The site on this GreA/GreB family elongation factor poses a problem of mixed chemistry. Prolines and leucines offer nonpolar surface with no side-chain hydrogen bonds to guide a partner, while nearby backbone groups and acidic side chains are costly to strip of water. An antibody Fv has to cover the first kind of surface while satisfying the second.

The target sequence is: MTHSLLLEGPRLQLLNQLVYFEDHRARFLDEHYPEQGQARSLVEKTLRIYASVLEDILEGVTFPDLHAIALIGSEIEIRYLDDGSRETYALVLPHAADPDIGRLSFLSPLGFQLLMARRGETYELDLPAGVVRVRIEGVRFTQGGETA

The starting Fv is: VH: DVQLQESGPSLVKPSQTLSLTCSVTGDSSMLKFLSWIRKFPGNRLEYMGFVSEYGFTLYNPSLKSRISITRDTSKNQYYLDLNSVTTEDTATYYCANGLDDYWGQGTLVTVSA VL: DIVLTQSPATLSVTPGNSVSLSCRASQSVGRMLHWYQQKSHESPRLLIKYATQLVSGIPSRFSGSGSGTDFTLSINSVETEDFGMYFCQQAISQLPTFGGGTKLEIK

This is the structural model for those sequences.
């Protein structure tokens, strides 16, 4: 009971994302990747995997916990392994991105590599000027990841 | 190994679009990012922007909507377009992957009436 | 935006002496700070990556130190081929930025 009630609002948001990417994936891809090519194919594949992750969460049969994996709408705290410094980002759809306040498009290099990252895991993230090594210290699904 | 070479006009008139090409030879699958960087006459470097191997672009805010970086993977070429240039855009332009230390030789573009 | 302030802007040195070049970041960049050299009419060359890692092929008289906001490039016993521009670059954000540069010139 308590577990189900905690997920009611987030479940609706995840369902809206799933329906959006199932029904409008081609339109989204046409808008952001109008030409056929490797980038479009990779993003399309990633969105299909993401939809499968959303289905698993919504079914409740297996865990990832809603707060155990980075989703569109998650706030993600990362710790840089080299010096222990921390940053928090919100993972968002492209139109909602604002790098100045840490709102990352999931299509950006940082955002794309954080999508579906698991709390407590370590990742090497490829950025334009270097590779950073990070641990995901926290993931919190919020209401900031609304679809357009 | 990867080699980069810039090409394009050396002289552009104010208000026109500066268009440059970066040609990549060697194993281009080694480039996760291709960047454009310019050096002004006063020896200041400016990171202009990049395109990722998956086509994402991010640009220096100082260039706003004037800049476009694109690529053609079938030709192993990358393109820089800078619209509405002024004399302040006179610089040597480089395509690069800085962390792997791949740089073109640079091309000087002068913006002059 | 992360601003990198390099000092001094110009450093005059007699060959054989040692120098230190400073780069200060407006906010922490961890160790995600690189040093480049650019001589006249050449492309930039990577010297130090990740604050302290000397790039293969770069002379051992170059070294880097620092983390967070304060970084130093040191050149022990400057040689005549070392004169030119030196730039730091932060690599922690998705959009890298360069410092304003330090010109190393003969005294």
């Amino acid at each position: 009971m308590t577990h189900s009630l905690l997920l009611e609002g987030p479940r609706l948001q995840l369902l809206n994302q799933l329906v959006y990417f199932e029904d409008h994936r081609a339109r989204f891809l046409d808008e952001h990747y109008p030409e056929q090519g490797q980038a479009r194919s990779l993003v399309e594949k990633t969105l299909r995997i993401y939809a499968s992750v959303l289905e698993d969460i919504l079914e409740g049969v297996t865990f990832p916990d809603l707060h155990a994996i980075a989703l569109i709408g998650s706030e993600i705290e990362i710790r840089y392994l080299d010096d222990g410094s921390r940053e928090t980002y919100a993972l968002v759809l492209p139109h909602a991105a604002d790098p100045d306040i840490g709102r990352l498009s999931f299509l950006s290099p940082l955002g794309f590599q954080l999508l579906m990252a698991r709390r407590g895991e370590t990742y090497e993230l490829d950025l334009p000027a270097g590779v950073v090594r990070v641990r995901i210290e926290g993931v919190r699904f919020t209401q900031g990841g609304e679809t357009a | 190994d990867v080699q980069l070479q810039e090409s394009g006009p050396s002289l552009v008139k104010p208000s026109q679009t500066l268009s440059l090409t970066c040609s990549v030879t060697g194993d281009s699958s080694m480039l996760k990012f291709l960047s454009w960087i310019r050096k002004f006459p006063g020896n200041r470097l400016e990171y202009m922007g990049f395109v990722s191997e998956y086509g994402f672009t991010l640009y220096n805010p100082s260039l706003k909507s004037r800049i476009s970086i694109t690529r053609d993977t079938s030709k192993n070429q990358y393109y820089l377009d800078l619209n509405s240039v002024t004399t302040e855009d006179t610089a040597t332009y480089y395509c690069a992957n800085g962390l792997d230390d791949y740089w073109g030789q640079g091309t000087l573009v002068t913006v002059s009436a | 935006d992360i601003v990198l302030t390099q000092s001094p802007a110009t450093l005059s040195v007699t060959p054989g002496n040692s120098v230190s070049l400073s780069c200060r970041a407006s906010q922490s960049v961890g160790r995600m700070l690189h040093w480049y050299q650019q001589k006249s009419h050449e492309s930039p060359r990577l010297l130090i990556k990740y604050a302290t890692q000397l790039v293969s092929g770069i002379p051992s008289r170059f070294s880097g130190s620092g983390s967070g906001t304060d970084f130093t490039l040191s050149i022990n016993s400057v040689e005549t081929e070392d004169f030119g521009m030196y730039f730091c670059q932060q690599a922690i954000s998705q959009l890298p930025t360069f410092g304003g540069g330090t010109k190393l010139e003969i005294k």

All structures and outcomes here are computed predictions, untested by experiment. Binder residues carry H: or L: for the heavy or light chain, target residues have no prefix, and numbering is sequential along each chain. At the start, heavy-chain aromatics lie against Pro109 and Pro128, while the light chain meets the stretch from Pro128 to Val132 and reaches Tyr80, Asp82, Ser108 and Leu110.

The first variant is H:F33L, in CDR-H1, where the phenylalanine spans Pro109 and the segment of Asp126, Leu127 and Pro128. The result is a large predicted loss. The Fv can no longer be placed reliably on the target, so there are no new contacts to inspect. Leucine is still hydrophobic, which suggests that bridging these two segments takes the reach and flat face of a ring.

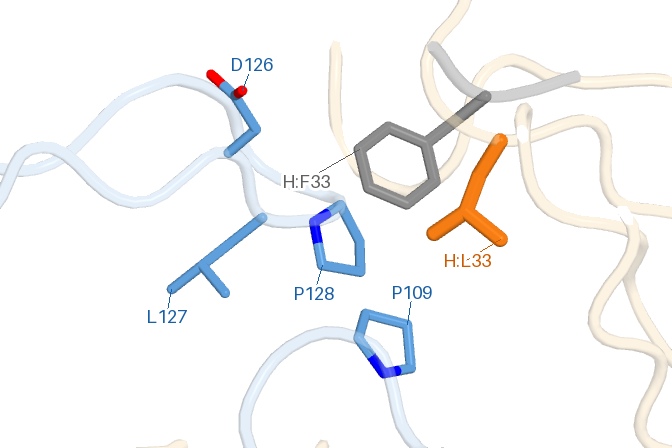
H:F33L beside Pro109 and Asp126 to Pro128, with the old side chain gray, the new one orange and target residues blue. Here and below, any dashes link polar atoms that lie close in one sampled model; the text counts only contacts that most of the models share.

L:Y50A truncates a CDR-L2 tyrosine that rests on Gly130 and hydrogen-bonds to the Val131 backbone. The prediction is essentially unchanged. Alanine makes no lasting contact, and H:Leu99 also loses touch with Ala129, so these interactions seem to contribute little overall. The starting design stays.

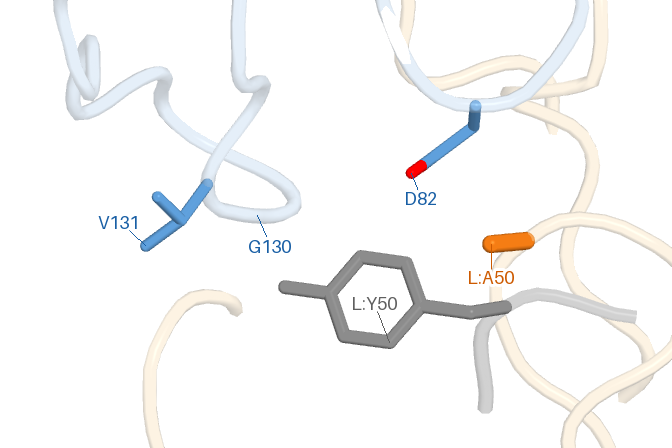
L:Y50A with Asp82, Gly130 and Val131 of the target.

H:F56Y + L:S93K alters both chains. H:Phe56, in CDR-H2, lies along Leu107, Ser108 and Pro109, whereas L:Ser93, in CDR-L3, only grazes Leu127. Together the substitutions bring a predicted gain, and both enter the best design so far. The tyrosine keeps the ring's contacts and adds Ser105, and the lysine forms a salt bridge with Glu87. Broader packing or the new charge pair could be responsible, and this variant cannot separate them.

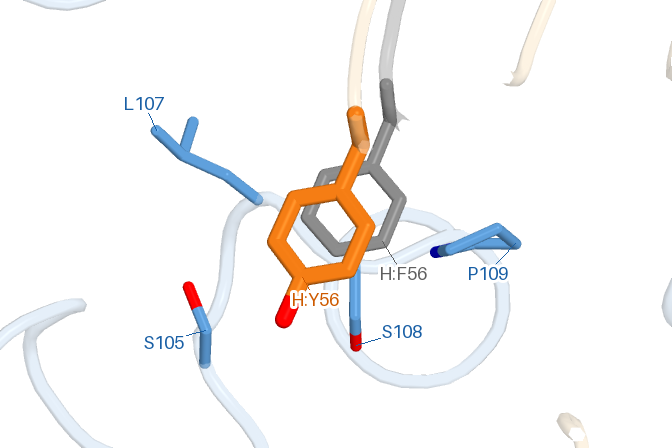
H:F56Y with Ser105, Leu107, Ser108 and Pro109 of the target.

In CDR-H1, H:K32S + H:F33L replaces a lysine that lies against Asp126 and forms a salt bridge with it, along with the ring between Pro109 and Pro128. A large predicted loss follows, with no dependable binding geometry. Since H:F33L did as much by itself in the starting design, we learn little about the lysine.

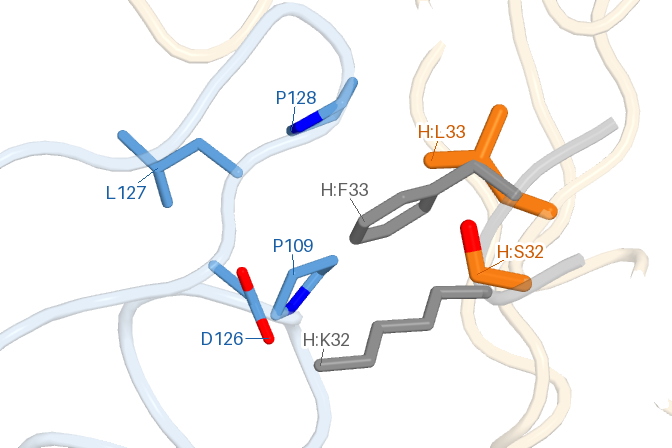
H:K32S + H:F33L with Pro109 and Asp126 to Pro128 of the target.

H:Y56P + L:I92F exchanges the tyrosine covering Ser105 and Leu107 to Pro109, and a CDR-L3 isoleucine that sits against Tyr80. The predicted loss is large, and the complex has no well-defined arrangement. Proline removes the aromatic surface and constrains the loop backbone, while phenylalanine might crowd Tyr80. Either could be the cause.

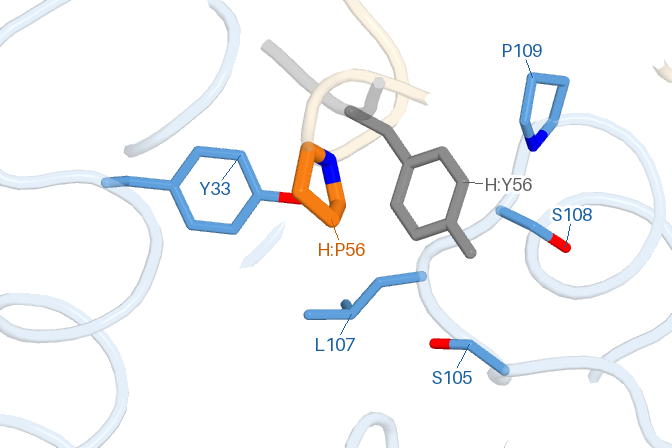
H:Y56P with Tyr33, Ser105 and Leu107 to Pro109 of the target.

H:Y54F takes the hydroxyl off a CDR-H2 tyrosine that, in the best design so far, touches the target's Tyr33, Ala39, Leu42 and Phe112. Neither gain nor loss is predicted. Phenylalanine keeps only Ala39 and Leu42, suggesting that the hydroxyl and the other contacts matter little beside this nonpolar helical patch. The tyrosine is retained.

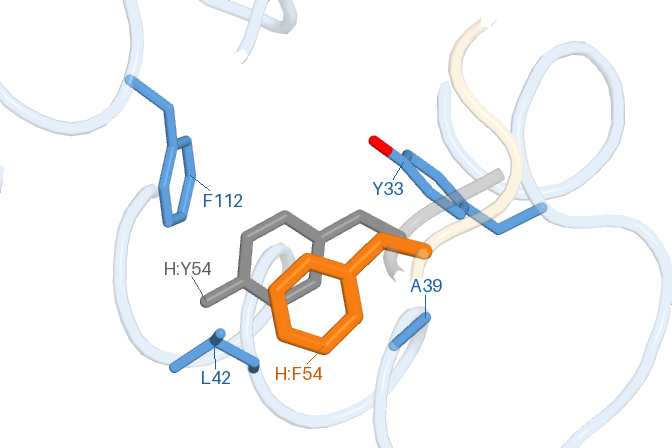
H:Y54F with Tyr33, Ala39, Leu42 and Phe112 of the target.

In CDR-H3, H:L99Y enlarges a leucine that leans on Gly130. The prediction holds level, and the substitution is not kept. The tyrosine hydrogen-bonds to Asp126, lies against Asp126, Gly130 and Val131, and makes a backbone-to-backbone hydrogen bond with Pro128, while L:Tyr50 loses its contact with Gly130. The richer contacts do not explain the flat outcome, although the cost of desolvating polar groups may offset them.

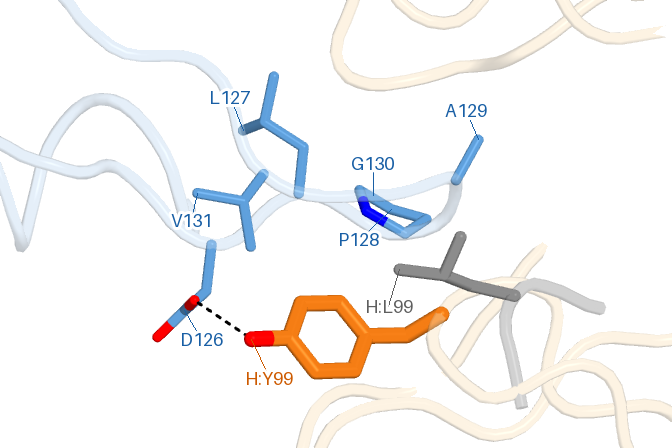
H:L99Y with the target segment from Asp126 to Val131.

H:S52W puts tryptophan in place of a CDR-H2 serine that just brushes Pro109. This gives a predicted gain and becomes the best design so far. The indole lies against Ser108, Pro109 and Phe112, probably covering largely nonpolar surface that serine is too small to reach. Both proline and phenylalanine rings are natural partners for a broad aromatic face.

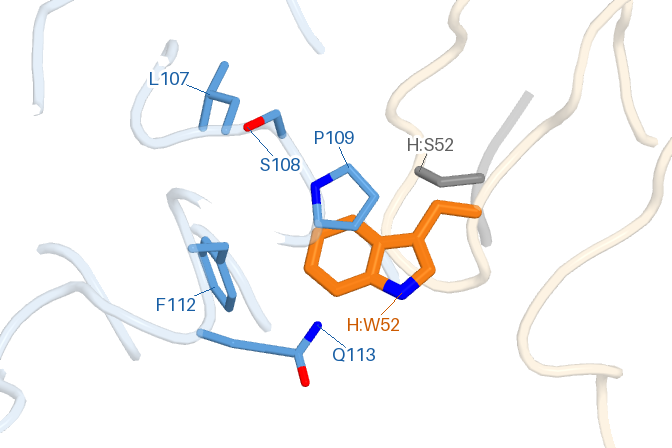
H:S52W with Leu107 to Pro109, Phe112 and Gln113 of the target.

H:W52Y + H:Y56M changes that tryptophan, on Ser108, Pro109 and Phe112, together with the neighbouring tyrosine on Leu107 to Pro109. The pair produces a large predicted loss, leaving the placement of the Fv uncertain. Shrinking one ring and trading the other for a flexible chain plausibly loosens the packing around Pro109, but this variant alone cannot apportion the effect.

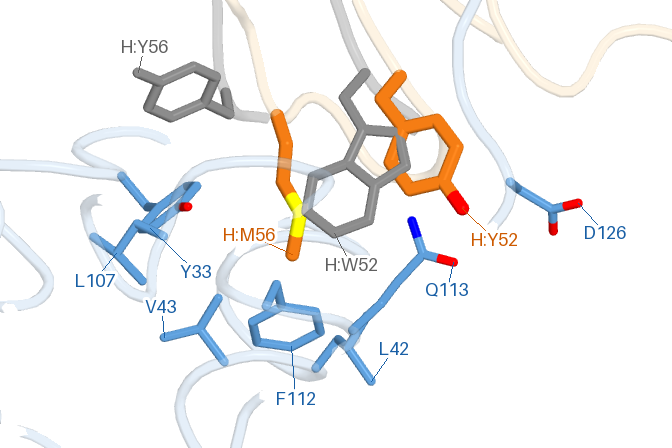
H:W52Y + H:Y56M with target residues including Tyr33, Leu42, Leu107 and Phe112.

H:F33Y + H:Y56V adds a hydroxyl to the ring touching Pro109 and Asp126 to Pro128, and shortens the side chain lying along Leu107 to Pro109. Here too the predicted loss is large. H:Tyr33 keeps Pro109, Leu127 and Pro128 and hydrogen-bonds to the Asp126 backbone, but H:Val56 touches only the target's Tyr33 and Leu107. Elsewhere H:Lys32 loses its packing against Asp126, H:Leu99 regains Ala129, and hydrogen bonds appear from L:Ser28 to Asp83 and from L:Lys93 to Tyr89. The retreat of H:Val56 from Ser108 and Pro109 is a likely cause, though H:F33Y may share in it.

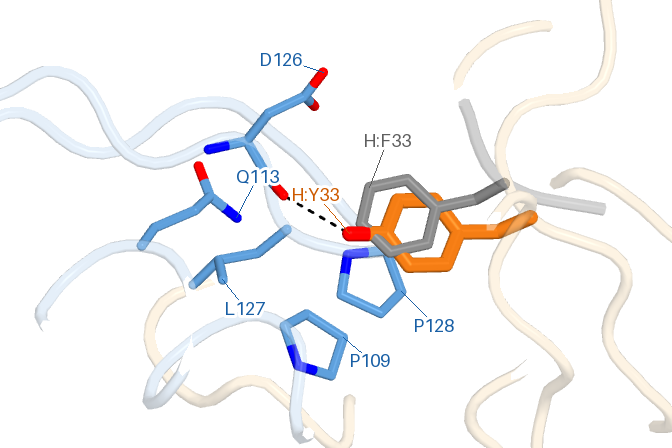
H:F33Y with Pro109, Gln113 and Asp126 to Pro128 of the target.

H:W52Y by itself replaces the indole that covers Ser108, Pro109 and Phe112. The outcome is a predicted loss, so the tryptophan stays. Tyrosine reaches only Pro109, which suggests that the extent of the ring system matters. The loss is smaller than with H:W52Y + H:Y56M, implying that the methionine does additional harm in that pair.

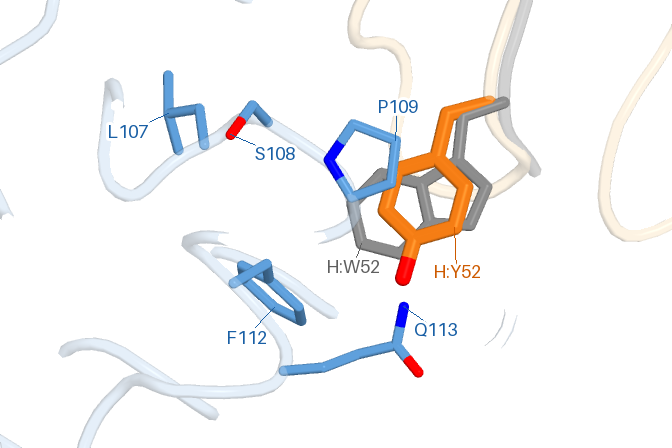
H:W52Y with Leu107 to Pro109, Phe112 and Gln113 of the target.

H:L99K introduces a charge where the CDR-H3 leucine meets Gly130. No appreciable change is predicted, and the leucine remains. Lysine makes only glancing contact with Pro128 and forms no salt bridge with Asp126, and L:Tyr50 again comes off Gly130. With leucine, tyrosine and lysine faring alike, this position appears tolerant.

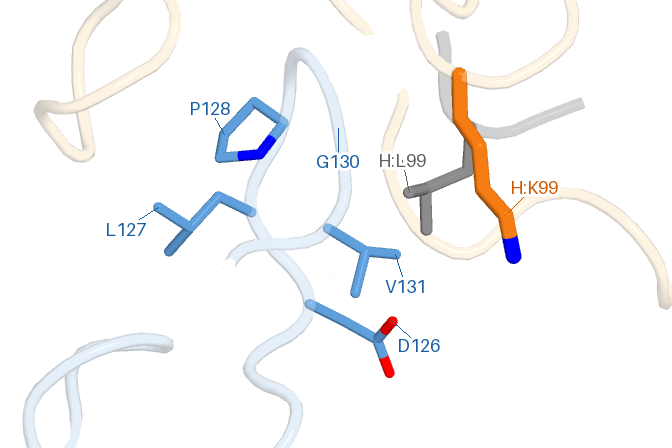
H:L99K with Asp126 to Pro128, Gly130 and Val131 of the target.

L:G30S gives a side chain to a CDR-L1 glycine that scarcely reaches Asp83. A gain is predicted, making this the best design so far. The serine sits against Tyr80 and hydrogen-bonds to Asp83, and L:Met32 picks up a contact with Val131. A small hydrogen-bond donor seems to suit this acidic loop, and replacing glycine may also steady CDR-L1.

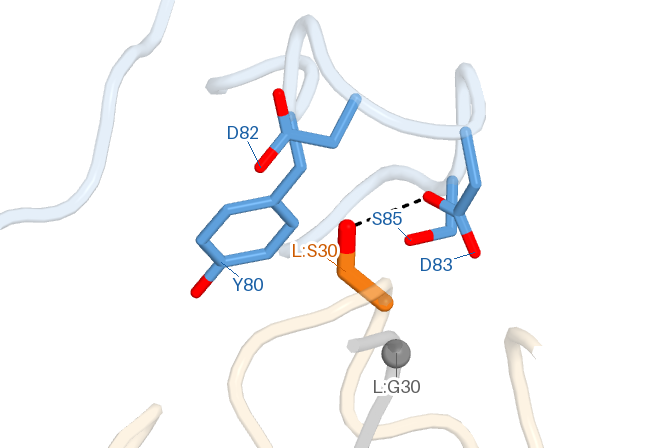
L:G30S with Tyr80, Asp82, Asp83 and Ser85 of the target.

H:Y56K + L:I92L replaces the tyrosine on Leu107 to Pro109 and the isoleucine on Tyr80. This variant shows a large predicted loss. L:Leu92 still meets Tyr80, whereas H:Lys56 leaves Ser108 and Pro109, hydrogen-bonding to the target's His32 and lying against its Tyr33 and Leu107. The resemblance to H:Val56 makes the lysine the likelier cause, although it is not tested alone.

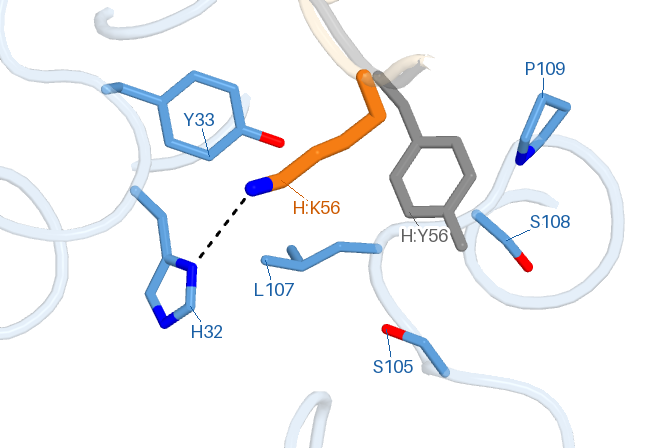
H:Y56K with His32, Tyr33, Ser105 and Leu107 to Pro109 of the target.

The best design overall carries H:S52W + H:F56Y + L:G30S + L:S93K, a large predicted gain over the start with a confidently modelled interface.

Its sequence is: VH: DVQLQESGPSLVKPSQTLSLTCSVTGDSSMLKFLSWIRKFPGNRLEYMGFVWEYGYTLYNPSLKSRISITRDTSKNQYYLDLNSVTTEDTATYYCANGLDDYWGQGTLVTVSA VL: DIVLTQSPATLSVTPGNSVSLSCRASQSVSRMLHWYQQKSHESPRLLIKYATQLVSGIPSRFSGSGSGTDFTLSINSVETEDFGMYFCQQAIKQLPTFGGGTKLEIK

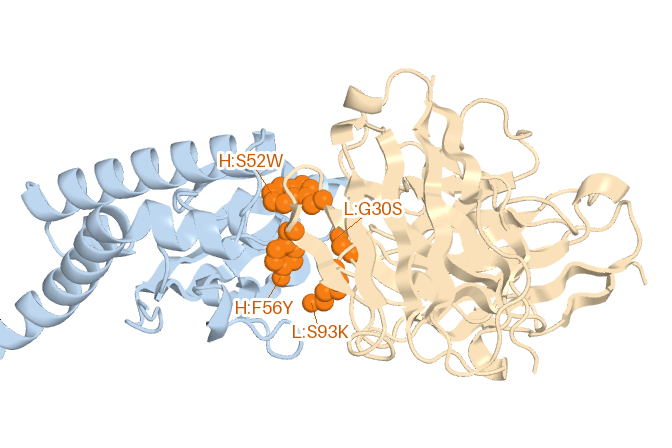
The whole final complex, with the target pale blue, the binder pale orange and the side chains that differ from the start as orange spheres.

Against this target, the predictions favor a cluster of aromatic rings around Pro109 and Pro128. H:Phe33 and H:Phe50 touch both prolines, though the latter is never varied. H:Trp52 extends the cover to Phe112, and H:Tyr56 lies along Leu107 to Pro109. Around this core, they favor polar partners for the acidic residues: a small donor, L:Ser30, for Asp83, and probably the positive charge of L:Lys93 for Glu87, whose gain comes only in company with H:F56Y. The best design also keeps the salt bridge from H:Lys32 to Asp126 and hydrogen bonds from L:His34 to the Ala129 backbone and from L:Gln94 to Ser108 and the Leu110 backbone, although their individual worth is untested.

The predictions argue against trading H:Phe33 for leucine or H:Trp52 for the smaller tyrosine. They also caution against giving up the ring of H:Tyr56, since every nonaromatic replacement, always paired with another substitution, comes with a large loss. H:Leu99, L:Tyr50 and the hydroxyl of H:Tyr54 tolerate the changes tried without benefit. Extra hydrogen bonds are no guarantee of a predicted gain, and the favored designs add them while keeping the aromatic cover over the two prolines intact.